# Nanobody variants against a DUF721 domain-containing protein from Wenzhouxiangellaceae

The target is the DUF721 domain-containing protein from Wenzhouxiangellaceae, possibly one domain of it: MEDKPERNLEQVASADRRLQKLIEAGRLFDRLDRLVQPTLPEPARGHIRVACIEGRCLVLAAGSPAWASRARLLADSVLETVNRQLPEPLEQTRVIVVESMAR

The starting nanobody, numbered sequentially along its chain: QVQLQESGGGLVQPGGSLRLSCAASGLIYGVTAMSWYRQAPGKERELVATTLSYGGYTQYADSVKGRFTISRDNAKNTVSLQMNSLKPEDTAVYYCNLLLLVRGRIFNYWGQGTQVTVSS

Predicted complex (target, then binder):
Amino acid sequence: MEDKPERNLEQVASADRRLQKLIEAGRLFDRLDRLVQPTLPEPARGHIRVACIEGRCLVLAAGSPAWASRARLLADSVLETVNRQLPEPLEQTRVIVVESMAR
Amino acid sequence: QVQLQESGGGLVQPGGSLRLSCAASGLIYGVTAMSWYRQAPGKERELVATTLSYGGYTQYADSVKGRFTISRDNAKNTVSLQMNSLKPEDTAVYYCNLLLLVRGRIFNYWGQGTQVTVSS
Repeated sequence: MEDKPERNLEQVASADRRLQKLIEAGRLFDRLDRLVQPTLPEPARGHIRVACIEGRCLVLAAGSPAWASRARLLADSVLETVNRQLPEPLEQTRVIVVESMAR
Repeated sequence: QVQLQESGGGLVQPGGSLRLSCAASGLIYGVTAMSWYRQAPGKERELVATTLSYGGYTQYADSVKGRFTISRDNAKNTVSLQMNSLKPEDTAVYYCNLLLLVRGRIFNYWGQGTQVTVSS
């Protein structure tokens, strides 16, 4: 819909501490995803992504059930990569399927 | 599509306690802020408490600080509000709110609300 203007996230964040913290966390997760991608086997890149962190659990998003199975096999390696970037290590991974990534 | 369902509202005497719960359903990934707002008759909706899925950020309105506690179960995408030492001025419809940030876009979801009435 064309009359739904997107605001600059930086301008919105300056007015709302809650939103500021949300955006900061999102930027961290985007950076972790970019660091993970070259560590994946080339066919898997873009199909398995860092989605977020919940508590001490790293959440990976996969573009299909097949990619989710692959992500589970790679999870320990991805977790190790991510943990080098964090002050406290994460302990678990969880894989979700997000089919919108695949298309 | 995300849907929010509140529960736990009701009628309680001053000094009493209630526990509100909000369950989010649907595919939720990325960074979320889950919050409780309230709106009393003739007043504007106000933030009561908020907590994020990452980073430990929690904030309370001054009027409820020390009496209300927000808690979150990320595995179930559920947020709760423990309300102790309730006062008549806490009477309002309480709304669950979820802000979701995915790939630079913010999505905002509201529940239908649950009535809390504090009266003798």

Computation alone judges whether a mutation strengthens, weakens or preserves binding, and the structures are modelled too; nothing here is measured.

## Leu52 to Pro

Leu52 sits in CDR2, where its side chain lies against the target's helical Lys21. The mutation puts proline there.

The variant is a poorer predicted binder than the starting design, which remains the parent. The model no longer places the nanobody with confidence, so no new contacts can be read. Proline is smaller and stiffens the backbone, which probably suits this part of the loop less well than leucine's longer, flexible side chain.

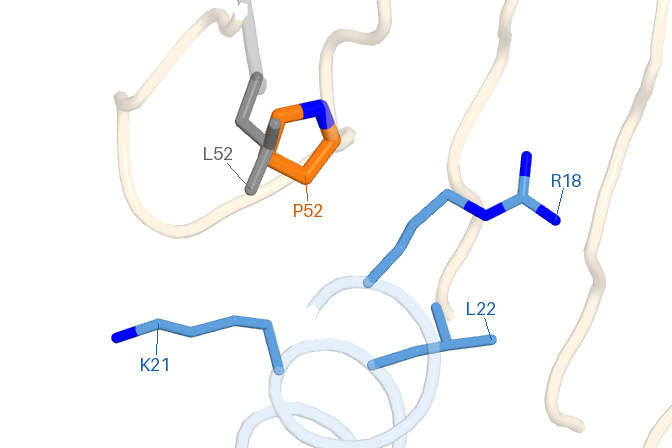
Leu52 to Pro, with the old side chain in gray, the new one in orange and the target's Arg18, Lys21 and Leu22 in blue. These views use one predicted model apiece and draw its polar contacts as dashes; some don't hold up in repeat predictions, and the text doesn't count them.

## Tyr29 to Asp

Tyr29, in CDR1, rests on a greasy patch of the target's strands formed by Ala51, Ile96 and Val98. Here aspartate takes its place.

This mutation is predicted to be very harmful, and the parent stays unchanged. No reliable placement of the variant emerges. A likely reason is that aspartate brings a negative charge to an apolar surface that offers it no partner, while the large aromatic ring is lost.

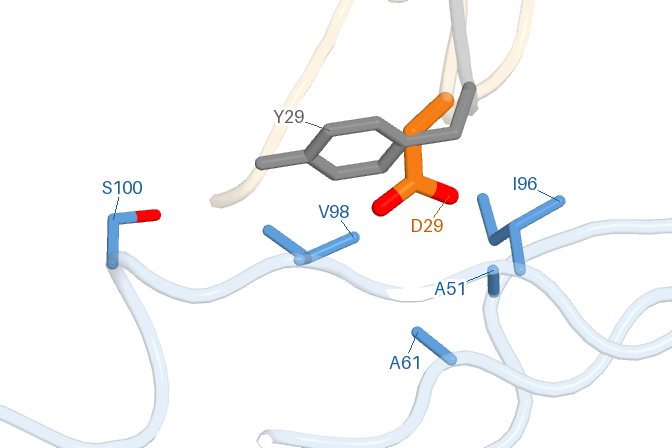
Tyr29 to Asp, laid onto the parent's pose, with the target's Ala51, Ala61, Ile96, Val98 and Ser100.

## Arg105 to Lys

Arg105 is in CDR3 and has no steady contact with the target. The mutation exchanges it for lysine, another long, positively charged residue.

The variant comes out ahead in the prediction, by a plain margin, and becomes the new parent. Lys105 has no steady contact with the target either, so the contacts don't explain the gain.

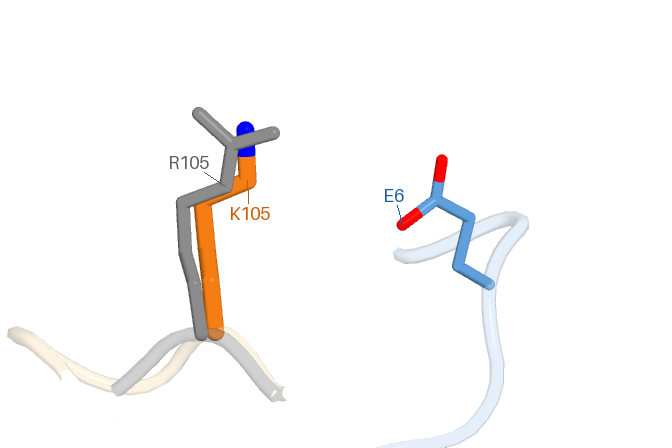
Arg105 to Lys, shown with the target's Glu6.

## Tyr54 to Leu

Tyr54 lies in CDR2 and reaches a hydrophobic area made by Leu28 and Phe29 of a target helix and Ile53 of a strand. Leucine keeps the side chain apolar but removes the aromatic ring.

The modelled interface deteriorates badly, and the Lys105 parent is kept. The pose is too uncertain to show where Leu54 would go. Since leucine is itself hydrophobic, greasiness alone seems not to be enough here; the size and flat ring of tyrosine probably matter too.

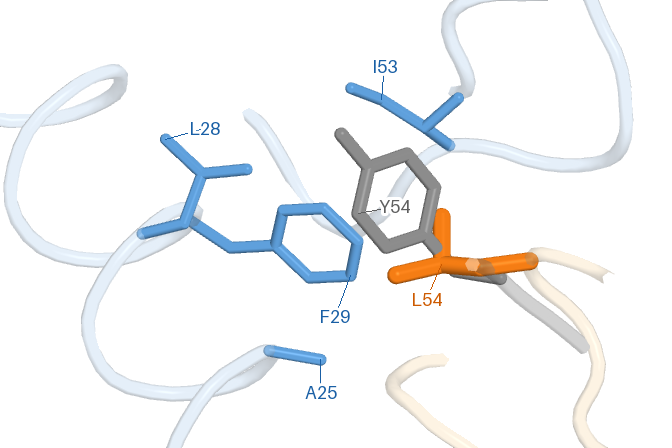
Tyr54 to Leu, shown with the target's Ala25, Leu28, Phe29 and Ile53.

## Tyr57 to Trp

Tyr57, also in CDR2, lies across three basic residues of the target: Arg17, Arg18 and Lys21. Tryptophan replaces one large aromatic side chain with a larger one.

The change is predicted to be harmless, neither gaining nor losing noticeably, and the parent is retained. Trp57 touches the same three target residues. Both aromatic rings can probably cover these long, positively charged side chains, with no clear benefit from the extra size.

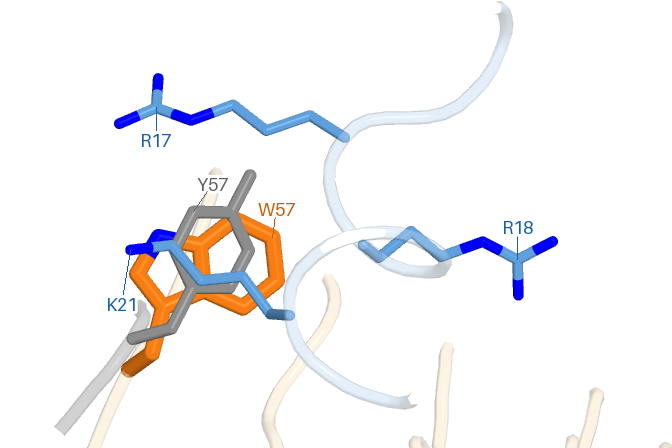
Tyr57 to Trp, shown with the target's Arg17, Arg18 and Lys21.

## Tyr54 to His

The next mutation returns to Tyr54 and its neighbors on the target, Leu28, Phe29 and Ile53. Histidine still has an aromatic ring, but a smaller and more polar one.

It is predicted to diminish binding strongly, so the parent stands. Once more, the model gives no dependable pose. Histidine's ring is probably too small and too polar to replace tyrosine against this hydrophobic surface.

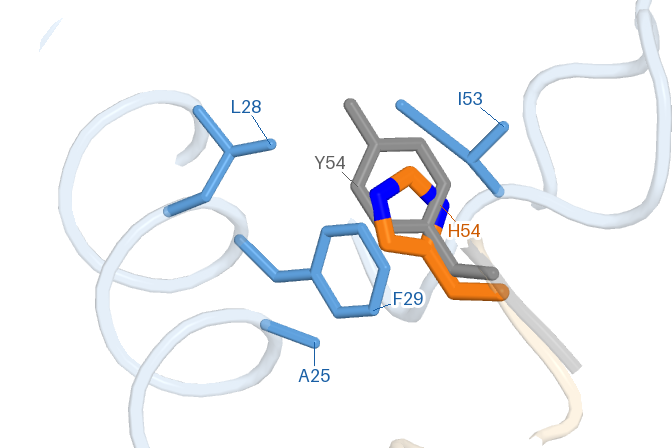
Tyr54 to His, shown with the target's Ala25, Leu28, Phe29 and Ile53.

## Tyr57 to Asp

At position 57, the tyrosine that covers the target's Arg17, Arg18 and Lys21 now gives way to aspartate, a small side chain whose charge is opposite to theirs.

The variant falls behind the parent in the prediction, which therefore carries on. Asp57 does form a modelled salt bridge with the target's Lys21, and the binder's Tyr54 gains a contact with the target's Ala25. Even so, the contacts with Arg17 and Arg18 are gone. One charge pair probably doesn't make up for the broad cover of an aromatic ring.

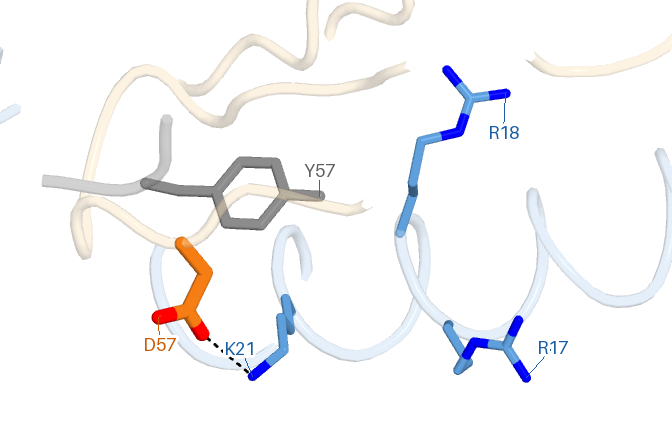
Tyr57 to Asp, shown with the target's Arg17, Arg18 and Lys21.

## Tyr29 to Phe

In the current parent, Tyr29 of CDR1 lies against Ile96 and Val98 on the target's strands. Phenylalanine keeps the ring and drops only the hydroxyl group.

Predicted binding is essentially preserved, and the parent isn't replaced. Phe29 meets the same two target residues. The hydroxyl therefore seems dispensable, as would be expected if the apolar ring does most of the work on this surface.

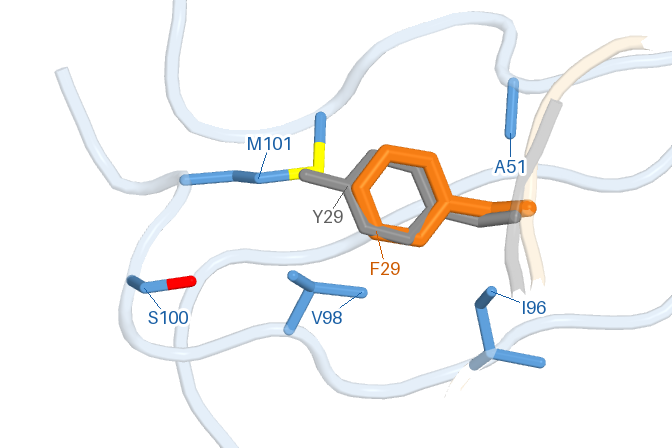
Tyr29 to Phe, shown with the target's Ala51, Ile96, Val98, Ser100 and Met101.

## Gly30 to Thr

Gly30, next along CDR1, makes only slight contact with the target's Ala51 and Cys52. Threonine adds a branched side chain where there was none.

This is a much poorer predicted binder, and the parent is unchanged. The complex can't be modelled with confidence. Glycine is both the smallest residue and the most flexible, so the added bulk, the reduced backbone freedom or both may be to blame.

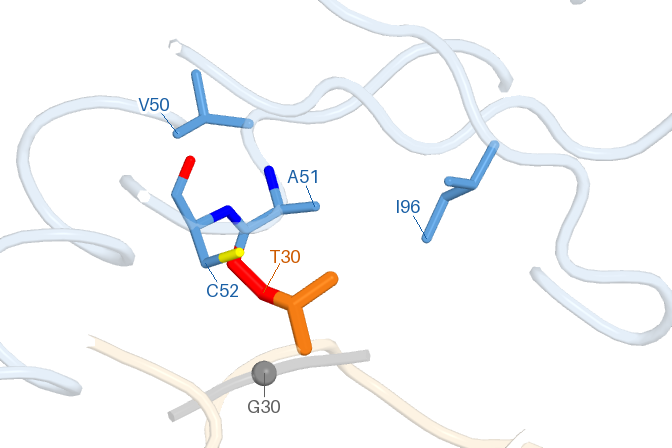
Gly30 to Thr, shown with the target's Val50, Ala51, Cys52 and Ile96.

## Leu99 to Val

Leu99 belongs to CDR3 and lies along the side chain of the target's Arg18. Valine is also apolar, but shorter.

The mutation is predicted to be harmful, and the parent holds its place. Val99 makes only light contact with the target's Arg18 and Leu22. Elsewhere, the binder's Leu52 gains a contact with Leu22, which evidently doesn't offset the loss. The shorter side chain probably covers Arg18 less well.

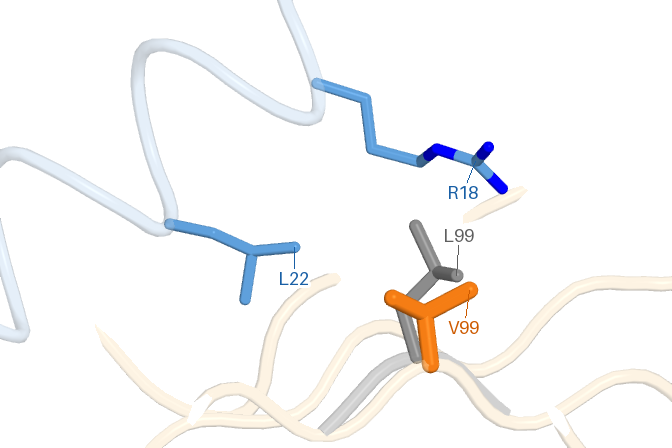
Leu99 to Val, shown with the target's Arg18 and Leu22.

## Tyr54 to Gln

Tyr54, against the target's Leu28, Phe29 and Ile53, is now exchanged for glutamine, which is uncharged but polar and has no ring.

The outcome is a large predicted loss, and the parent goes forward as it was. No trustworthy pose is available for Gln54. A polar side chain is a poor match for this hydrophobic surface, which probably accounts for much of the loss.

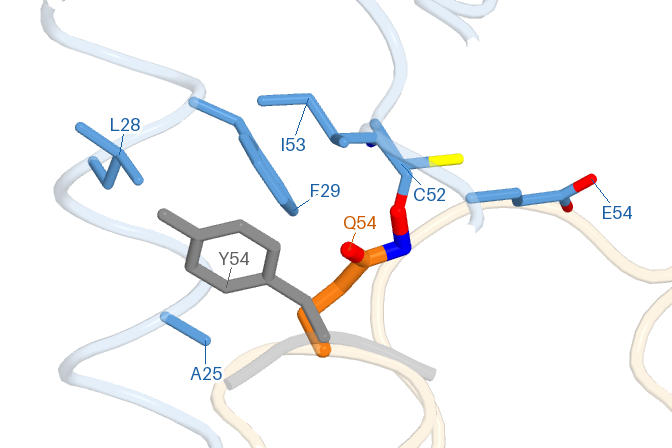
Tyr54 to Gln, shown with the target's Ala25, Leu28, Phe29, Cys52, Ile53 and Glu54.

## Leu27 to Pro

Leu27, near the start of CDR1, touches Val98 on a target strand. Proline makes this side chain more compact while keeping it apolar.

The prediction sees no real difference, so the parent remains. Pro27 has only faint contact with the target's Val98 and Ser100. The binder's Tyr29 loses Ile96, while its Leu52 gains Leu22. Position 27 probably tolerates the swap because proline is still apolar, and the small changes around it may balance out.

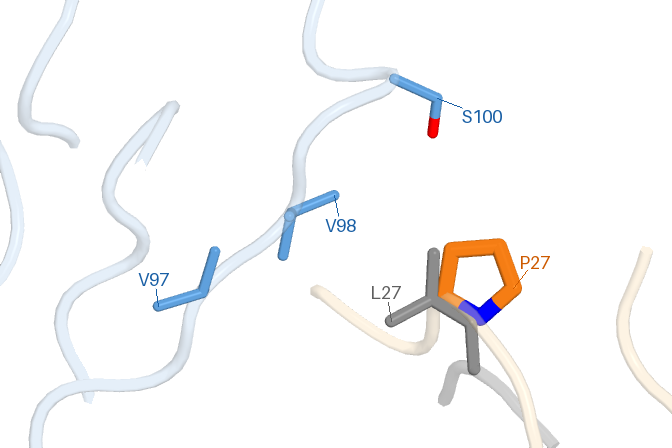
Leu27 to Pro, shown with the target's Val97, Val98 and Ser100.

## Leu99 to Glu

Leu99 comes up again, still lying along the target's Arg18. Glutamate is similar in length to leucine but carries a negative charge.

The modelled interface neither improves nor deteriorates to any clear degree, and the parent is kept. Glu99 forms a salt bridge with the target's Arg18, and the binder's Gln59 newly touches Ser14 of the target. In exchange, the hydrogen bond between the binder's Ser35 and Arg18 disappears. Opposite charge probably replaces the apolar contact that leucine provided.

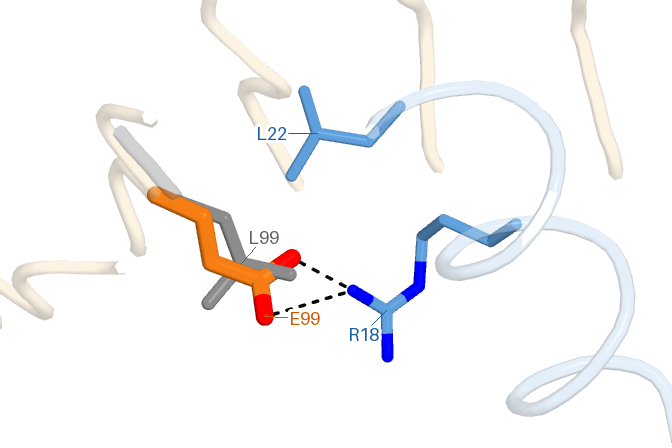
Leu99 to Glu, shown with the target's Arg18 and Leu22.

## Ala33 to Trp

Ala33 in CDR1 is a small residue resting on the target's Arg18. Tryptophan, the largest of the standard side chains, takes its place.

This variant ranks far behind the parent, which stays in use. Its pose can't be modelled reliably. The most likely problem is size: tryptophan may need more room than the interface has at this point.

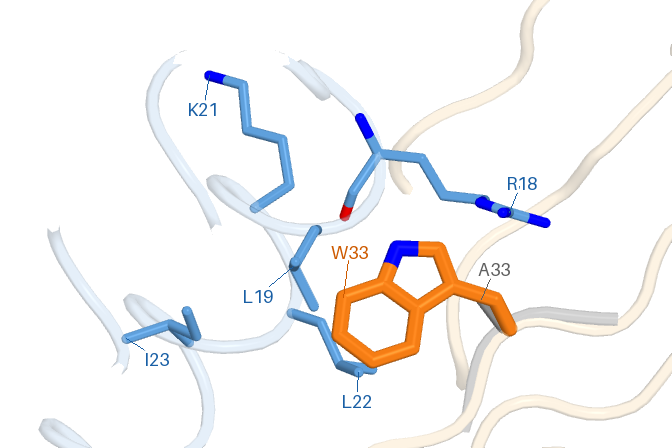
Ala33 to Trp, laid onto the parent's pose, with the target's Arg18, Leu19, Lys21, Leu22 and Ile23.

## Leu27 to Arg

Leu27, beside the target's Val98, is now changed to arginine, which is longer and positively charged.

The mutation is predicted to diminish binding, and the parent is not updated. Arg27 finds no steady contact on the target. A charged side chain gains little from an apolar neighbor such as Val98, which probably explains why arginine fares worse than leucine.

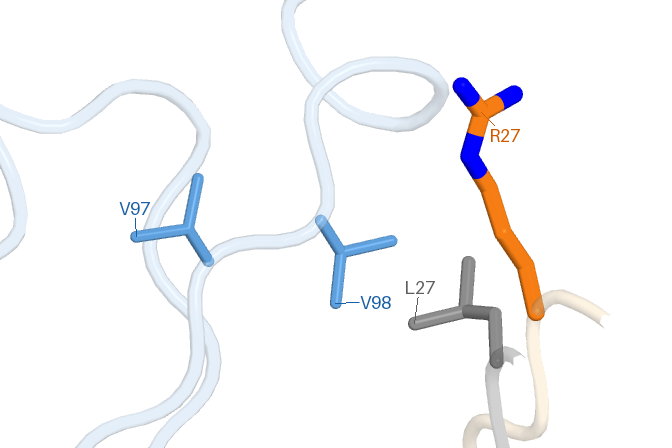
Leu27 to Arg, shown with the target's Val97 and Val98.

## Leu27 to Ile

The same leucine, with its contact to the target's Val98, is replaced by isoleucine, an apolar residue of equal size but different branching.

The two are level in the prediction, so the parent continues. Ile27 keeps the contact with Val98, and the binder's Tyr29 gains one with Ala51. With size and polarity unchanged, a similar result is unsurprising.

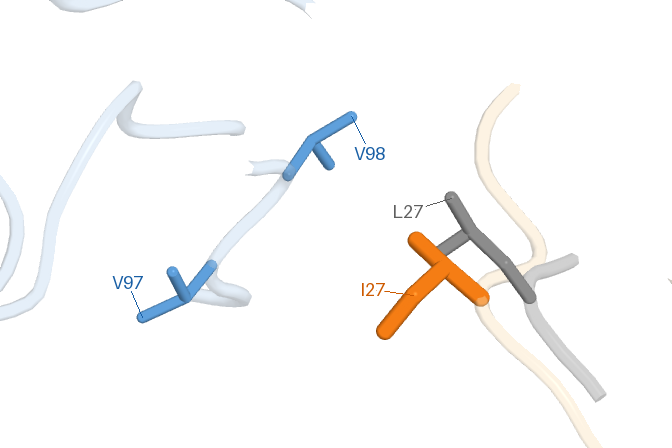
Leu27 to Ile, shown with the target's Val97 and Val98.

## Ala33 to Leu

Ala33, on the target's Arg18, is now mutated to leucine, which is larger than alanine but much smaller than tryptophan.

The variant is a better predicted binder and becomes the new parent, now with Leu33 and Lys105. Leu33 stays on Arg18, and the binder's Leu52 gains a contact with the target's Leu22. The hydrogen bond from Ser35 to Arg18 is lost, apparently at an affordable price. The moderate increase in apolar surface is probably what helps.

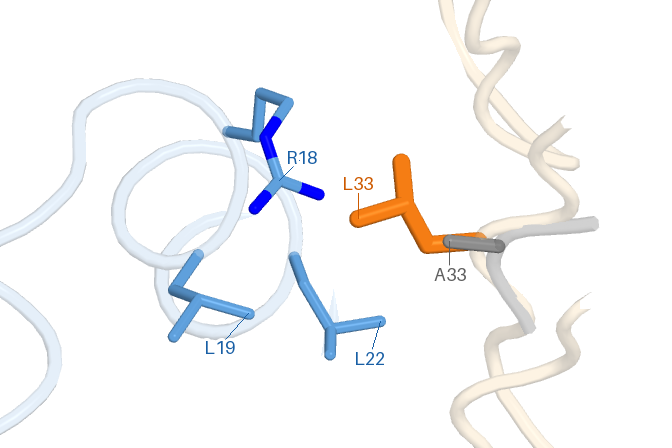
Ala33 to Leu, shown with the target's Arg18, Leu19 and Leu22.

## Val31 to Pro

Val31 in CDR1 fits against Leu22, Ala25 and Phe29 on a target helix. Proline is of similar size and also apolar, but more rigid.

The mutation is predicted to boost binding, again by a plain margin, and the variant replaces the parent. Pro31 keeps all three contacts and adds the target's Gly26. The binder's Leu33 now also reaches Leu22, and a hydrogen bond forms between the backbones of the binder's Ser53 and the target's Gly55. A rigid, apolar residue probably suits this surface well.

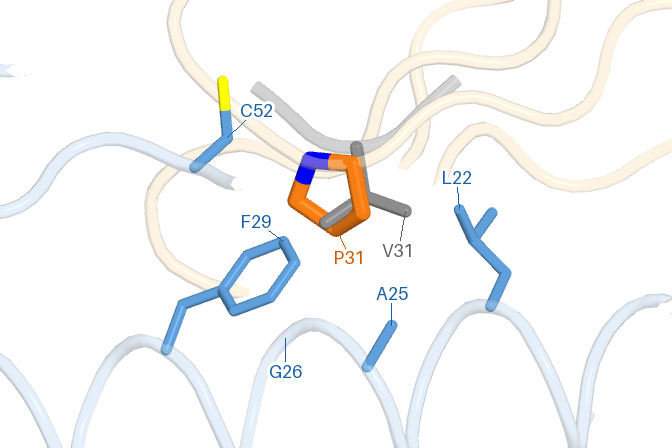
Val31 to Pro, shown with the target's Leu22, Ala25, Gly26, Phe29 and Cys52.

## Tyr54 to Asp

The last mutation replaces Tyr54, still in contact with the target's Leu28, Phe29 and Ile53, with the small, negatively charged aspartate.

The predicted loss is large, and the parent is left as it is. The model finds no convincing pose. A charge facing this hydrophobic surface, with the ring gone as well, is the probable cause.

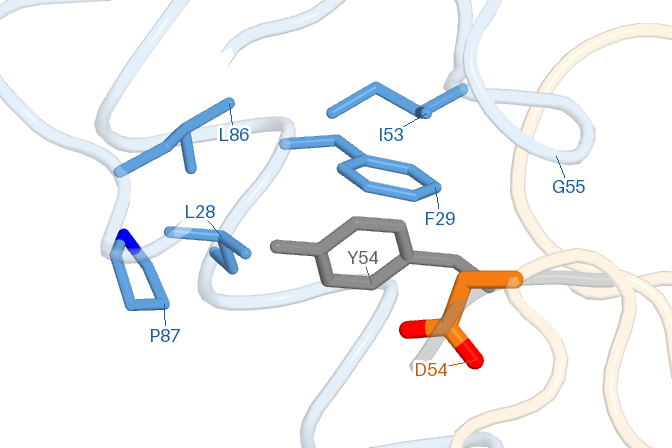
Tyr54 to Asp, laid onto the parent's pose, with the target's Leu28, Phe29, Ile53, Gly55, Leu86 and Pro87.

## Final design

The overall best carries three mutations, Val31 to Pro, Ala33 to Leu and Arg105 to Lys. It is predicted to be a far better binder than the starting nanobody, and its modelled interface is confident.

The final sequence: QVQLQESGGGLVQPGGSLRLSCAASGLIYGPTLMSWYRQAPGKERELVATTLSYGGYTQYADSVKGRFTISRDNAKNTVSLQMNSLKPEDTAVYYCNLLLLVRGKIFNYWGQGTQVTVSS

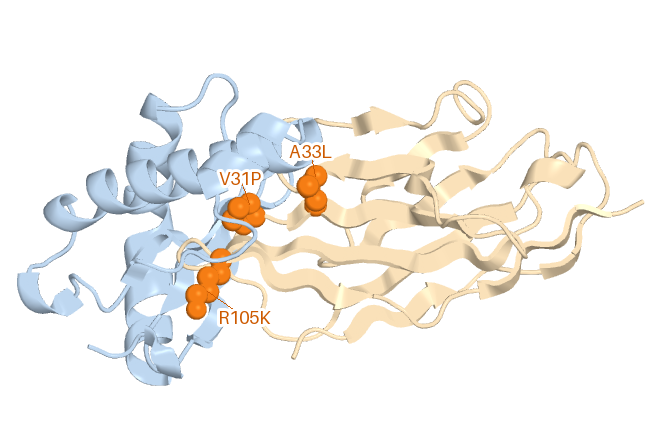
The whole modelled complex, with the target in pale blue, the nanobody in pale orange and the side chains that differ from the start as orange spheres.

## What this target wants from a binder

The predictions favor an apolar, partly aromatic binder surface on the target's helix and neighboring strands, with cover for the basic residues at its edge.

Position 54 is the most demanding. It calls for tyrosine against the target's Leu28, Phe29 and Ile53; leucine, histidine, glutamine and aspartate all bring large predicted losses. Position 29 needs an aromatic ring on the strands: tyrosine and phenylalanine serve equally, while aspartate should be avoided.

Near the target's Leu22 and Arg18, position 33 favors a medium-sized apolar side chain. Leucine improves on alanine, but tryptophan is far worse. Position 31 favors proline over valine, and position 30 is best left as glycine.

Over the basic residues, position 57 wants a broad aromatic side chain, either tyrosine or tryptophan, rather than aspartate. Position 99 accepts leucine or glutamate on Arg18, but not the shorter valine. At position 52, leucine is preferred to proline.

Position 27 is more forgiving: leucine, isoleucine and proline rank alike, and only arginine does worse. Lysine is favored over arginine at position 105, for reasons the contacts don't reveal.

Thr50, Leu101 and Ile106 also touch the target in the final model, but no mutation tests them, so their importance remains open.